User: One leucine stands out at this site on the hydrogenase maturation factor HypA: its backbone hydrogen-bonds to two consecutive residues of a designed nanobody.

The target sequence is: MHEVSLAIEIVRTIVDAATANGALRVESAEIELGDLTCVDPETLRFAFEVARKDTVAANCVLHIHPVALVVRCAACGFEGAQSREELFCPDCEQSSLSILKGRELRVLSIEVEDLQDA

The starting nanobody is: QVQLVESGGGPVEAGGSLRLSCAASGRTLSKYSVAWFRQAPGKEREFLSVLYYGSKTPSIADSVKGRFTMSRDPAKITVYLQMNGLKPEDTAVYYCAASSGGTLFLYISPGGKFDWGQGTQVTVSS

Computed backbone of the complex, before any changes:
Amino acid sequence: MHEVSLAIEIVRTIVDAATANGALRVESAEIELGDLTCVDPETLRFAFEVARKDTVAANCVLHIHPVALVVRCAACGFEGAQSREELFCPDCEQSSLSILKGRELRVLSIEVEDLQDA
Amino acid sequence: QVQLVESGGGPVEAGGSLRLSCAASGRTLSKYSVAWFRQAPGKEREFLSVLYYGSKTPSIADSVKGRFTMSRDPAKITVYLQMNGLKPEDTAVYYCAASSGGTLFLYISPGGKFDWGQGTQVTVSS
Repeated sequence: MHEVSLAIEIVRTIVDAATANGALRVESAEIELGDLTCVDPETLRFAFEVARKDTVAANCVLHIHPVALVVRCAACGFEGAQSREELFCPDCEQSSLSILKGRELRVLSIEVEDLQDA
Repeated sequence: QVQLVESGGGPVEAGGSLRLSCAASGRTLSKYSVAWFRQAPGKEREFLSVLYYGSKTPSIADSVKGRFTMSRDPAKITVYLQMNGLKPEDTAVYYCAASSGGTLFLYISPGGKFDWGQGTQVTVSS
């Protein structure tokens, strides 16, 4: 499953960052999830809860920030949010759209406690 | 939650300098990572600089490197953004953003875990 593979990678990223900074426990993580990834947030969260077991992230709450698809029309300079199903510029109806945002899938930050000071 | 207040914005001529300030209501920023962002009309918030909790050296975005610098006052009450060589393209609302020292950043973006100020307008005329 696409979401399962992503969840495993997200957990690895979180654990690596925590370990590199001497953290013994991760409380939460903030991620960006772009519209064009076509990833279902609830399926991803469920897969994350399975993948986090037996790691420093075992109790980590995953906060998912959606990122809307934003396009630019090369023909007329339109720039704006748009549905994945919309193939044409709303202003000039040309099909020369480039993607500015919406492909994101990354961990922004983690919140840690008990930095080896228990 | 920390309440942030930006100040020092205003009109300035191209080539001029301006220093923005950010302070927290009723507390110091000594245990916070602090970042500056800006937003021009109709554009997305753009990262400018960050000074991580415990660091003395700011990270500055390439787009403003060499013109903008960031510092803390010795008492760590106020964080500054020094802007030199201002251009009309720098016209924007400038935002201070803060995050506690327990937050470890892997990527700095407007969607990050920050408490935000209300912003201060900078207008650069030619």

How do they meet?

Advisor: All structures and binding effects here come from computation, with nothing measured in a laboratory. Numbering runs sequentially along each chain, not by an antibody scheme.

That leucine is target Leu108, on a strand that pairs with the nanobody's CDR3. Binder Leu106 and Tyr107 bond to its backbone, while binder Leu104 and Gly102 pair with target Ile110 and Val112. The two binder leucines also reach a target helix at Ala17 and Asn21.

User: What does the binder mutant p.Phe105Val + p.Gly111Lys do?

Advisor: Phe105 rests on target Ser109, and Gly111 grazes target Leu108. The pair is disfavored by the calculation relative to the starting design. No reliable bound arrangement emerges, so contacts cannot show which mutation is responsible.

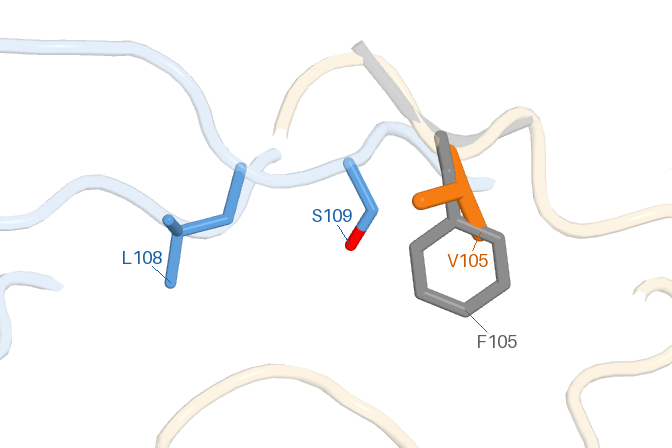
p.Phe105Val near target Leu108 and Ser109, with the old side chain gray, the new one orange and target residues blue. Only one of the repeated predictions is pictured each time, with dashes for its possible hydrogen bonds; the text counts only contacts that most of the models share.

User: And p.Gly112Arg?

Advisor: Gly112 only brushes target Leu108. Computed binding goes down, and the starting design remains the current lead. The arginine hydrogen-bonds to target Ser109, and binder Tyr53 now meets target Leu115, gains that leave the decline unexplained.

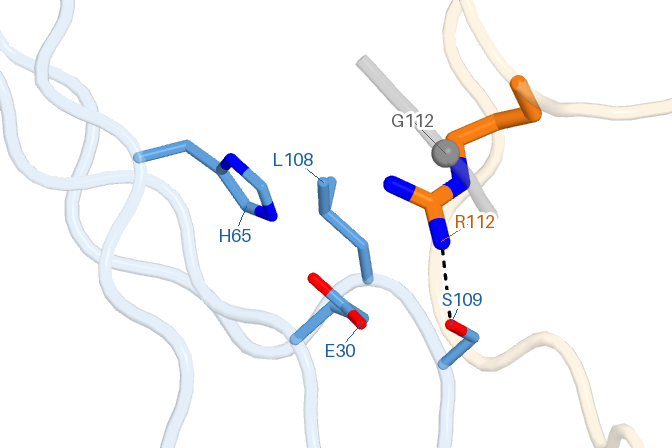
p.Gly112Arg with target Glu30, His65, Leu108 and Ser109.

User: What about p.Gly102Lys?

Advisor: Gly102 holds target Val112 through its backbone alone. Predicted affinity is higher with lysine, making this mutant the current lead. The backbone bond survives, the new side chain lies against target Glu113 in a salt bridge, and binder Lys113 settles against target Glu111. A positive charge probably suits this acidic end of the strand.

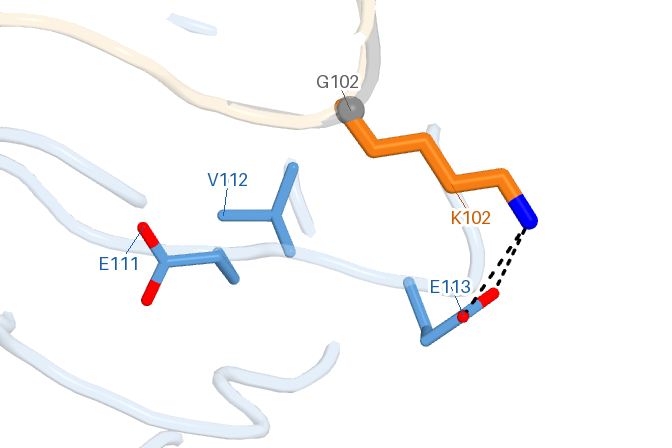
p.Gly102Lys beside target Glu111, Val112 and Glu113.

User: How does p.Leu104Thr + p.Phe105Trp fare?

Advisor: Leu104 nestles among target Asn21, Ile110 and Val112, and Phe105 contacts target Ser109. This mutant comes out far behind the current lead in the prediction and cannot be placed with confidence. Threonine may be too polar for that largely hydrophobic spot, or tryptophan too bulky, but their effects are not separated.

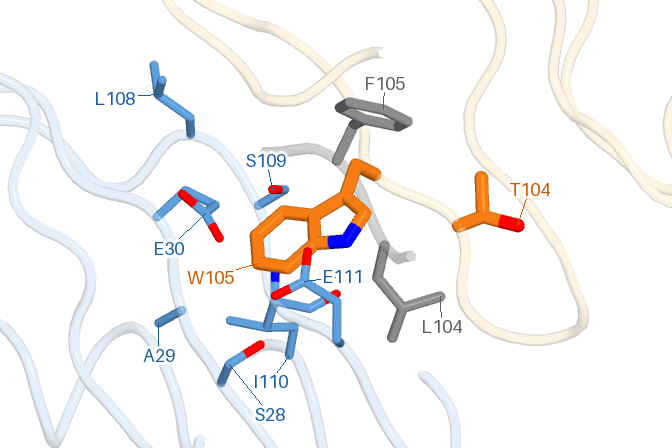
p.Leu104Thr + p.Phe105Trp laid onto the earlier design's pose, with target Ser28 to Glu30 and Leu108 to Glu111.

User: What happens with p.Thr103Phe + p.Tyr107Lys?

Advisor: Thr103 skims target Ser109, Ile110 and Glu111, while Tyr107 leans on target Arg106 and Leu108. The mutant scores below the current lead. Phe103 gains contact with target Glu111, and binder Lys102 switches its salt bridge from target Glu113 to Glu111. Lys107 keeps the tyrosine's contacts but brings a positive charge beside target Arg106, so repulsion may contribute.

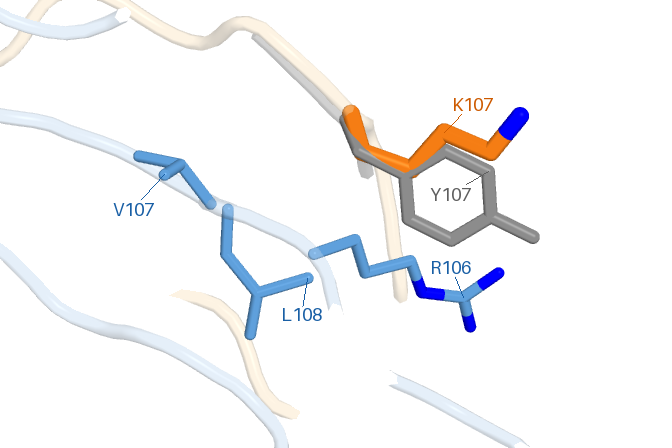
p.Tyr107Lys with target Arg106, Val107 and Leu108.

User: And p.Leu104Ile + p.Phe105Val + p.Tyr107Leu?

Advisor: Leu104 touches target Asn21, Ile110 and Val112, and the two rings cover target Ser109, Arg106 and Leu108. Computed binding goes down sharply. Ile104 and Leu107 keep the same partners, Val105 makes only glancing contact, and binder Leu106 and Ser109 gain packing along the strand. The fit may be poorer, but these contacts hardly explain so large a drop.

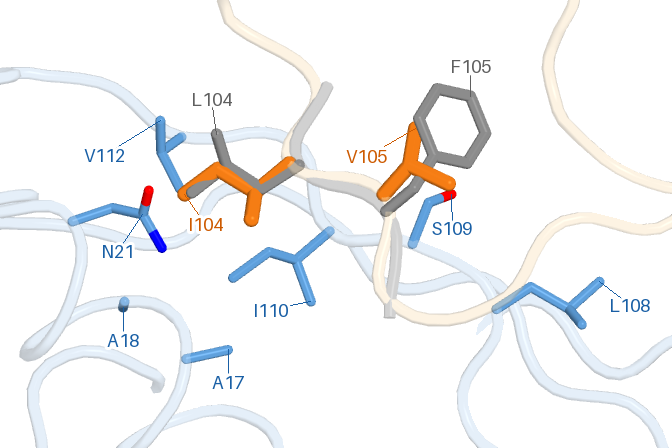
p.Leu104Ile + p.Phe105Val near target Ala17, Asn21, Ser109, Ile110 and Val112.

User: What does p.Tyr53Arg do in CDR2?

Advisor: Tyr53 has no stable contact with the target. The mutation is disfavored by the calculation. Arginine finds no steady partner either, and although binder Thr103 gains packing against target Glu111, the contacts offer no reason for the result.

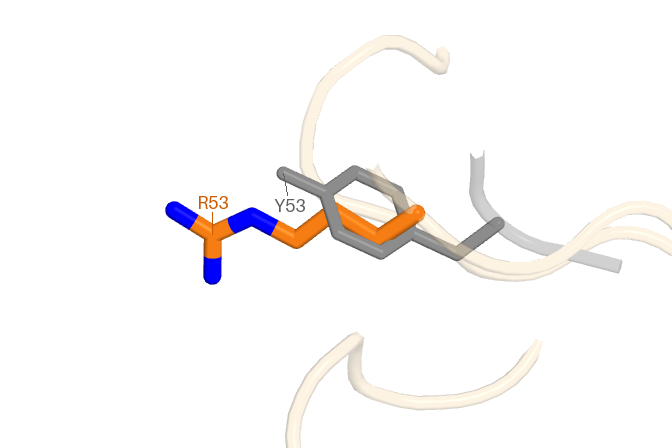
p.Tyr53Arg, with no target residue close enough to draw.

User: How about p.Tyr107Trp + p.Gly112Trp?

Advisor: Tyr107 lies against target Arg106 and Leu108, and Gly112 just reaches that leucine. Predicted affinity is far lower, with no dependable pose. Two large rings might crowd this region, though neither can be blamed individually.

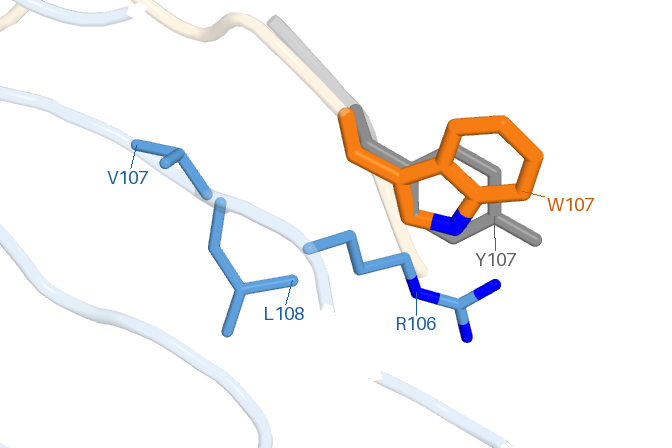
p.Tyr107Trp near target Arg106, Val107 and Leu108.

User: What comes of p.Thr103Ile + p.Leu104Val?

Advisor: Thr103 lightly touches target Ser109 through Glu111, and Leu104 sits among target Asn21, Ile110 and Val112. The pair comes out ahead in the prediction and becomes the current lead. Ile103 now presses on target Glu111, which binder Lys113 stops packing against, and Val104 retains the leucine's contacts. Better packing at 103 or valine's preference for strands could each contribute.

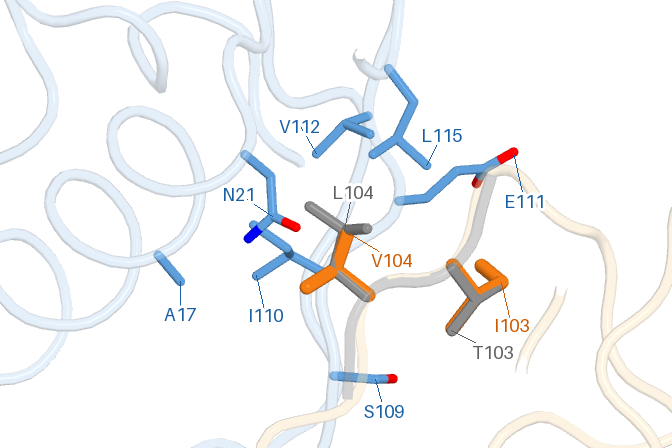
p.Thr103Ile + p.Leu104Val with target Asn21 and Ser109 to Val112.

User: And p.Phe105Asn + p.Leu106Phe + p.Gly112Pro?

Advisor: Phe105 meets target Ser109, Leu106 fits against target Ala17 and Val107, and Gly112 grazes target Leu108. The calculation strongly disfavors this mutant and yields no trustworthy placement. Phenylalanine could be too large between helix and strand, but the other mutations may matter as much.

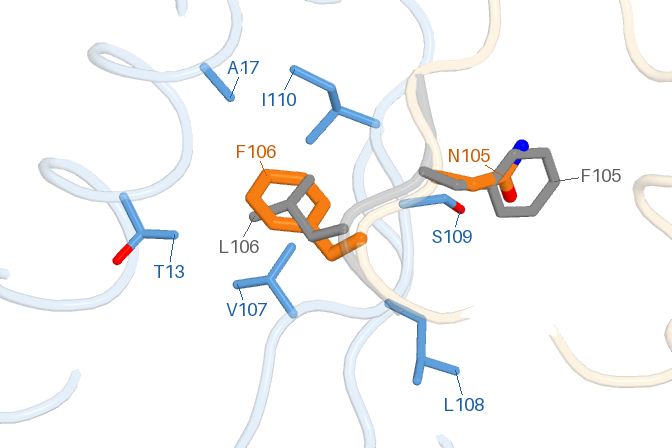
p.Phe105Asn + p.Leu106Phe near target Thr13, Ala17 and Val107 to Ile110.

User: What about p.Phe105Pro + p.Ile108Gly + p.Gly112Arg?

Advisor: Phe105 rests on target Ser109, binder Ile108 has no steady partner, and Gly112 brushes target Leu108. Computed binding goes up, and all three mutations enter the current lead.

The pose shifts. Arg112 forms salt bridges with target Glu30 and Glu111 and hydrogen bonds with target Ser28 and Ser109, while Pro105 only skims the strand. Binder Tyr52 bonds to the backbone of target Asn21, and the backbone of binder Pro110 to target Ser109. Salt bridges from binder Glu44 to target Lys101 and from binder Lys113 to target Glu30 disappear. Since the same arginine is disfavored alone in the starting design, proline and glycine may reshape the loop so it reaches the glutamates, though the intervening mutations could also help.

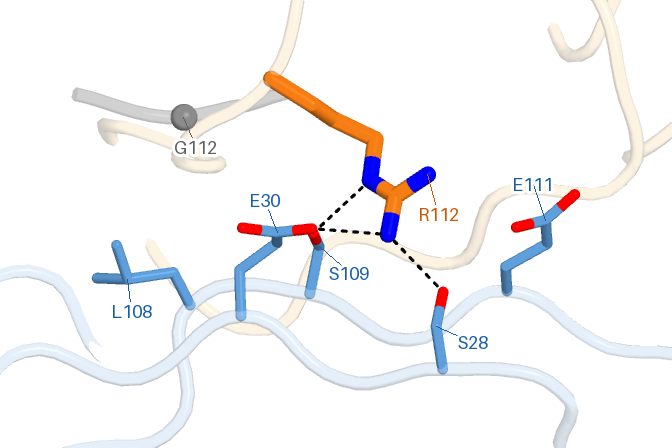
p.Gly112Arg with target Ser28, Glu30, Leu108, Ser109 and Glu111.

User: How does p.Tyr52Leu + p.Tyr53Leu compare?

Advisor: Tyr52 bonds to target Asn21 and lies against both it and target Val112, while Tyr53 lacks a lasting contact. This mutant scores above the current lead and replaces it. Leu52 contacts target Asn21 and Leu115, and Leu53 just reaches the latter. Binder Ser55 and Thr57 gain hydrogen bonds to target Asp117, and target Arg106 trades a hydrogen bond with binder Tyr107 for a salt bridge with binder Glu44. The smaller side chains plausibly let CDR2 approach the target's terminal loop.

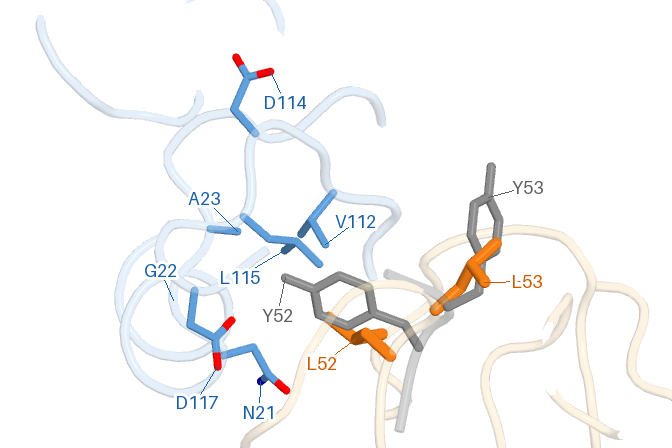
p.Tyr52Leu + p.Tyr53Leu near target Asn21, Val112, Leu115 and Asp117.

User: What happens with p.Leu52Phe + p.Thr57Ala + p.Tyr107Trp?

Advisor: Leu52 touches target Asn21 and Leu115, Thr57 bonds to target Asp117 through backbone and side chain, and Tyr107 spans target Arg106 to Leu108. Predicted affinity is much lower. Phe52 adds contact with target Val112 and Trp107 keeps the strand pairing, but neither Ala57 nor binder Ser55 holds target Asp117. Losing those bonds is a likely cause, although no mutation is isolated.

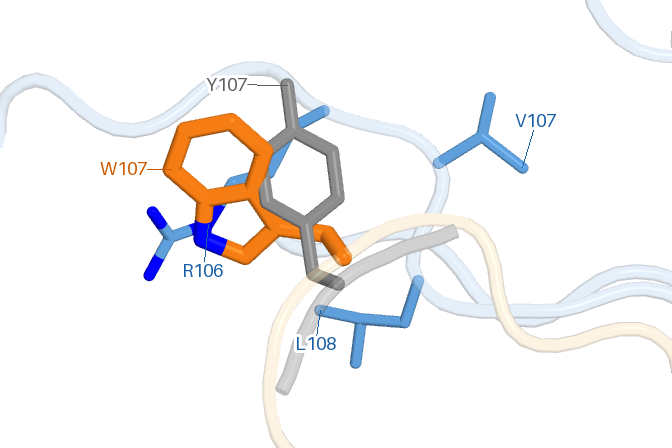
p.Tyr107Trp beside target Arg106, Val107 and Leu108.

User: And p.Ser55His + p.Val104Leu?

Advisor: Ser55 hydrogen-bonds to target Asp117, and Val104 meets target Asn21, Ile110 and Val112. Computed binding is about unchanged, so the current lead stays. His55 lies against target Leu115 and Asp117 without that bond, and Leu104 reaches target Ala17 instead of Val112. Some packing is lost elsewhere, so gains and losses may cancel.

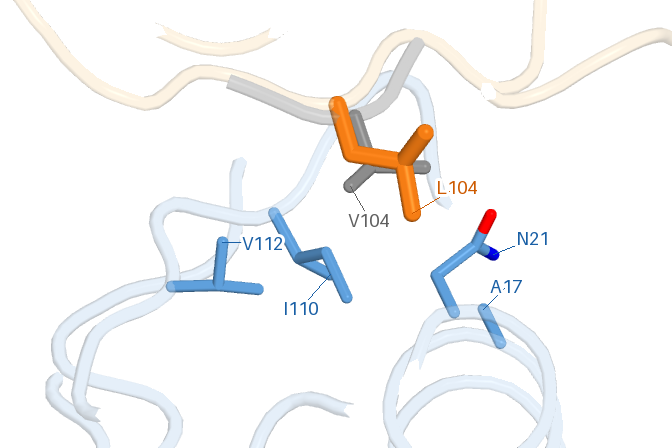
p.Val104Leu among target Ala17, Asn21, Ile110 and Val112.

User: What does p.Ile103Val + p.Tyr107Trp do?

Advisor: Ile103 presses on target Glu111, and Tyr107 covers target Arg106 to Leu108. The mutant comes out roughly level in the prediction and is not carried forward. Val103 keeps its partner, Trp107 exchanges packing on target Val107 for a hydrogen bond to its backbone, and binder Val104 loses target Val112. Tryptophan appears tolerable here, suggesting that the earlier large drops involving it depend on its companions or context.

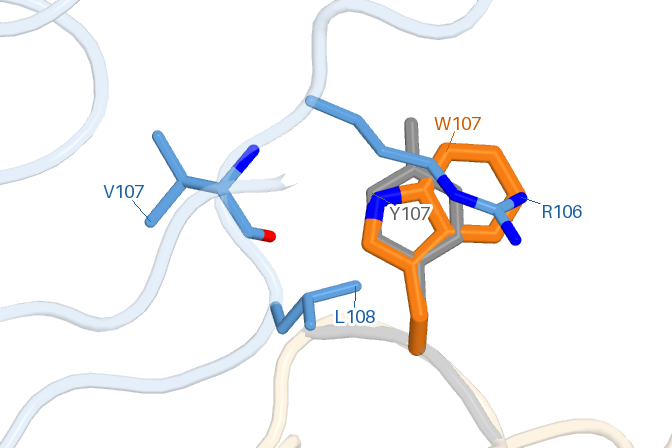
p.Tyr107Trp alongside target Arg106, Val107 and Leu108.

User: How about p.Ile103Val + p.Gly111His?

Advisor: Ile103 contacts target Glu111, and Gly111 grazes target Glu30, His65 and Leu108. This pair scores below the current lead. Val103 keeps its contact, His111 meets target Leu108, and binder Lys113 gains salt bridges to target Glu30 and Glu111, but binder Val104, Leu106 and Tyr107 each lose some strand packing. Valine also appears in the preceding neutral mutant, so suspicion falls on histidine, which may disturb the loop.

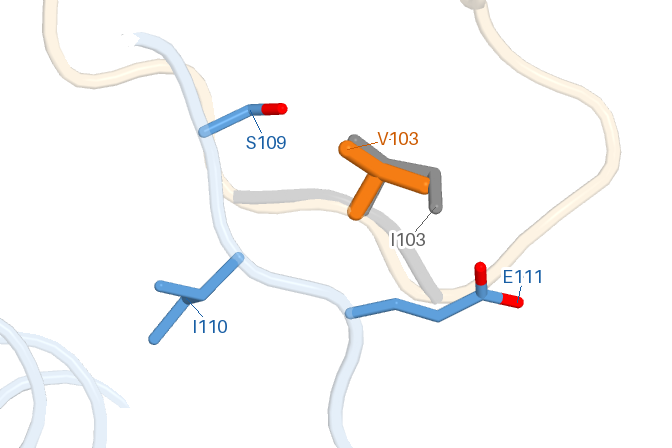
p.Ile103Val with target Ser109, Ile110 and Glu111.

User: And p.Gly54Ser + p.Leu106Ile?

Advisor: Gly54 skims target Leu115, Asp117 and Ala118, and Leu106 touches target Ala17, Val107 and Ser109. Predicted affinity is much the same, and the current lead stands. Ser54 has no steady partner. Ile106 keeps its backbone bond and reaches target Thr13 instead of Ser109, so either aliphatic shape seems to fit.

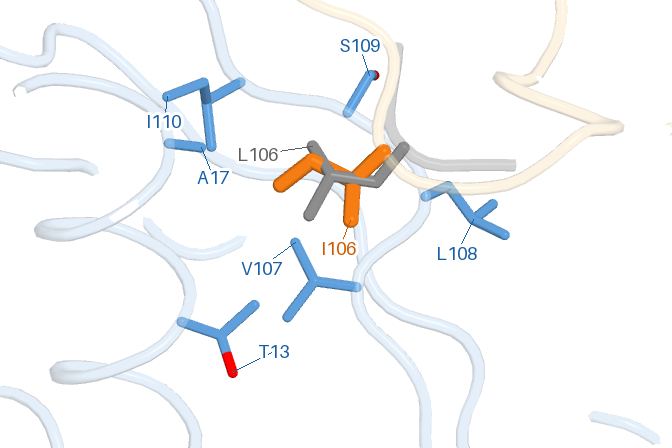
p.Leu106Ile near target Thr13, Ala17 and Val107 to Ile110.

User: Which design is best overall?

Advisor: It carries p.Tyr52Leu + p.Tyr53Leu + p.Gly102Lys + p.Thr103Ile + p.Leu104Val + p.Phe105Pro + p.Ile108Gly + p.Gly112Arg. Its predicted affinity is far higher than the starting design's, and its interface is modelled with confidence.

Its sequence is: QVQLVESGGGPVEAGGSLRLSCAASGRTLSKYSVAWFRQAPGKEREFLSVLLLGSKTPSIADSVKGRFTMSRDPAKITVYLQMNGLKPEDTAVYYCAASSGKIVPLYGSPGRKFDWGQGTQVTVSS

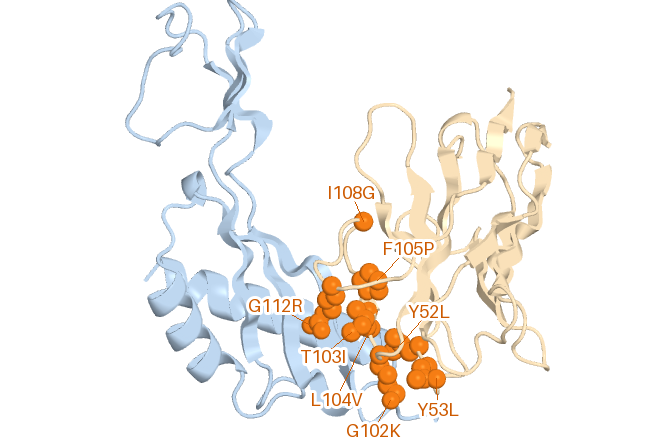
The whole final complex, with the target pale blue, the binder pale orange and side chains that differ from the start as orange spheres.

User: What does this target want from a binder?

Advisor: The predictions favor a CDR3 whose backbone, at positions 102, 104, 106 and 107, pairs with target Val112, Ile110 and Leu108. Along it they favor aliphatic side chains at 103, 104 and 106, the latter two facing the helix, and an aromatic ring at 107.

Positive charges are favored where they reach acids: binder Lys102 at target Glu113, the one gain traced to a single mutation, and binder Arg112 at target Glu30 and Glu111, in a loop that also has Pro105 and Gly108. In CDR2, the favored arrangement puts leucines at 52 and 53 near target Leu115, with binder Ser55 and Thr57 bonding to target Asp117.

The calculations argue against replacing binder Gly111, placing lysine beside target Arg106 or arginine at binder position 53, and giving up all the bonds to target Asp117. A polar residue at binder position 104 and a bulky ring at 106 or 112 also look risky. Most of these cautions come from combined mutations, so they remain inferences.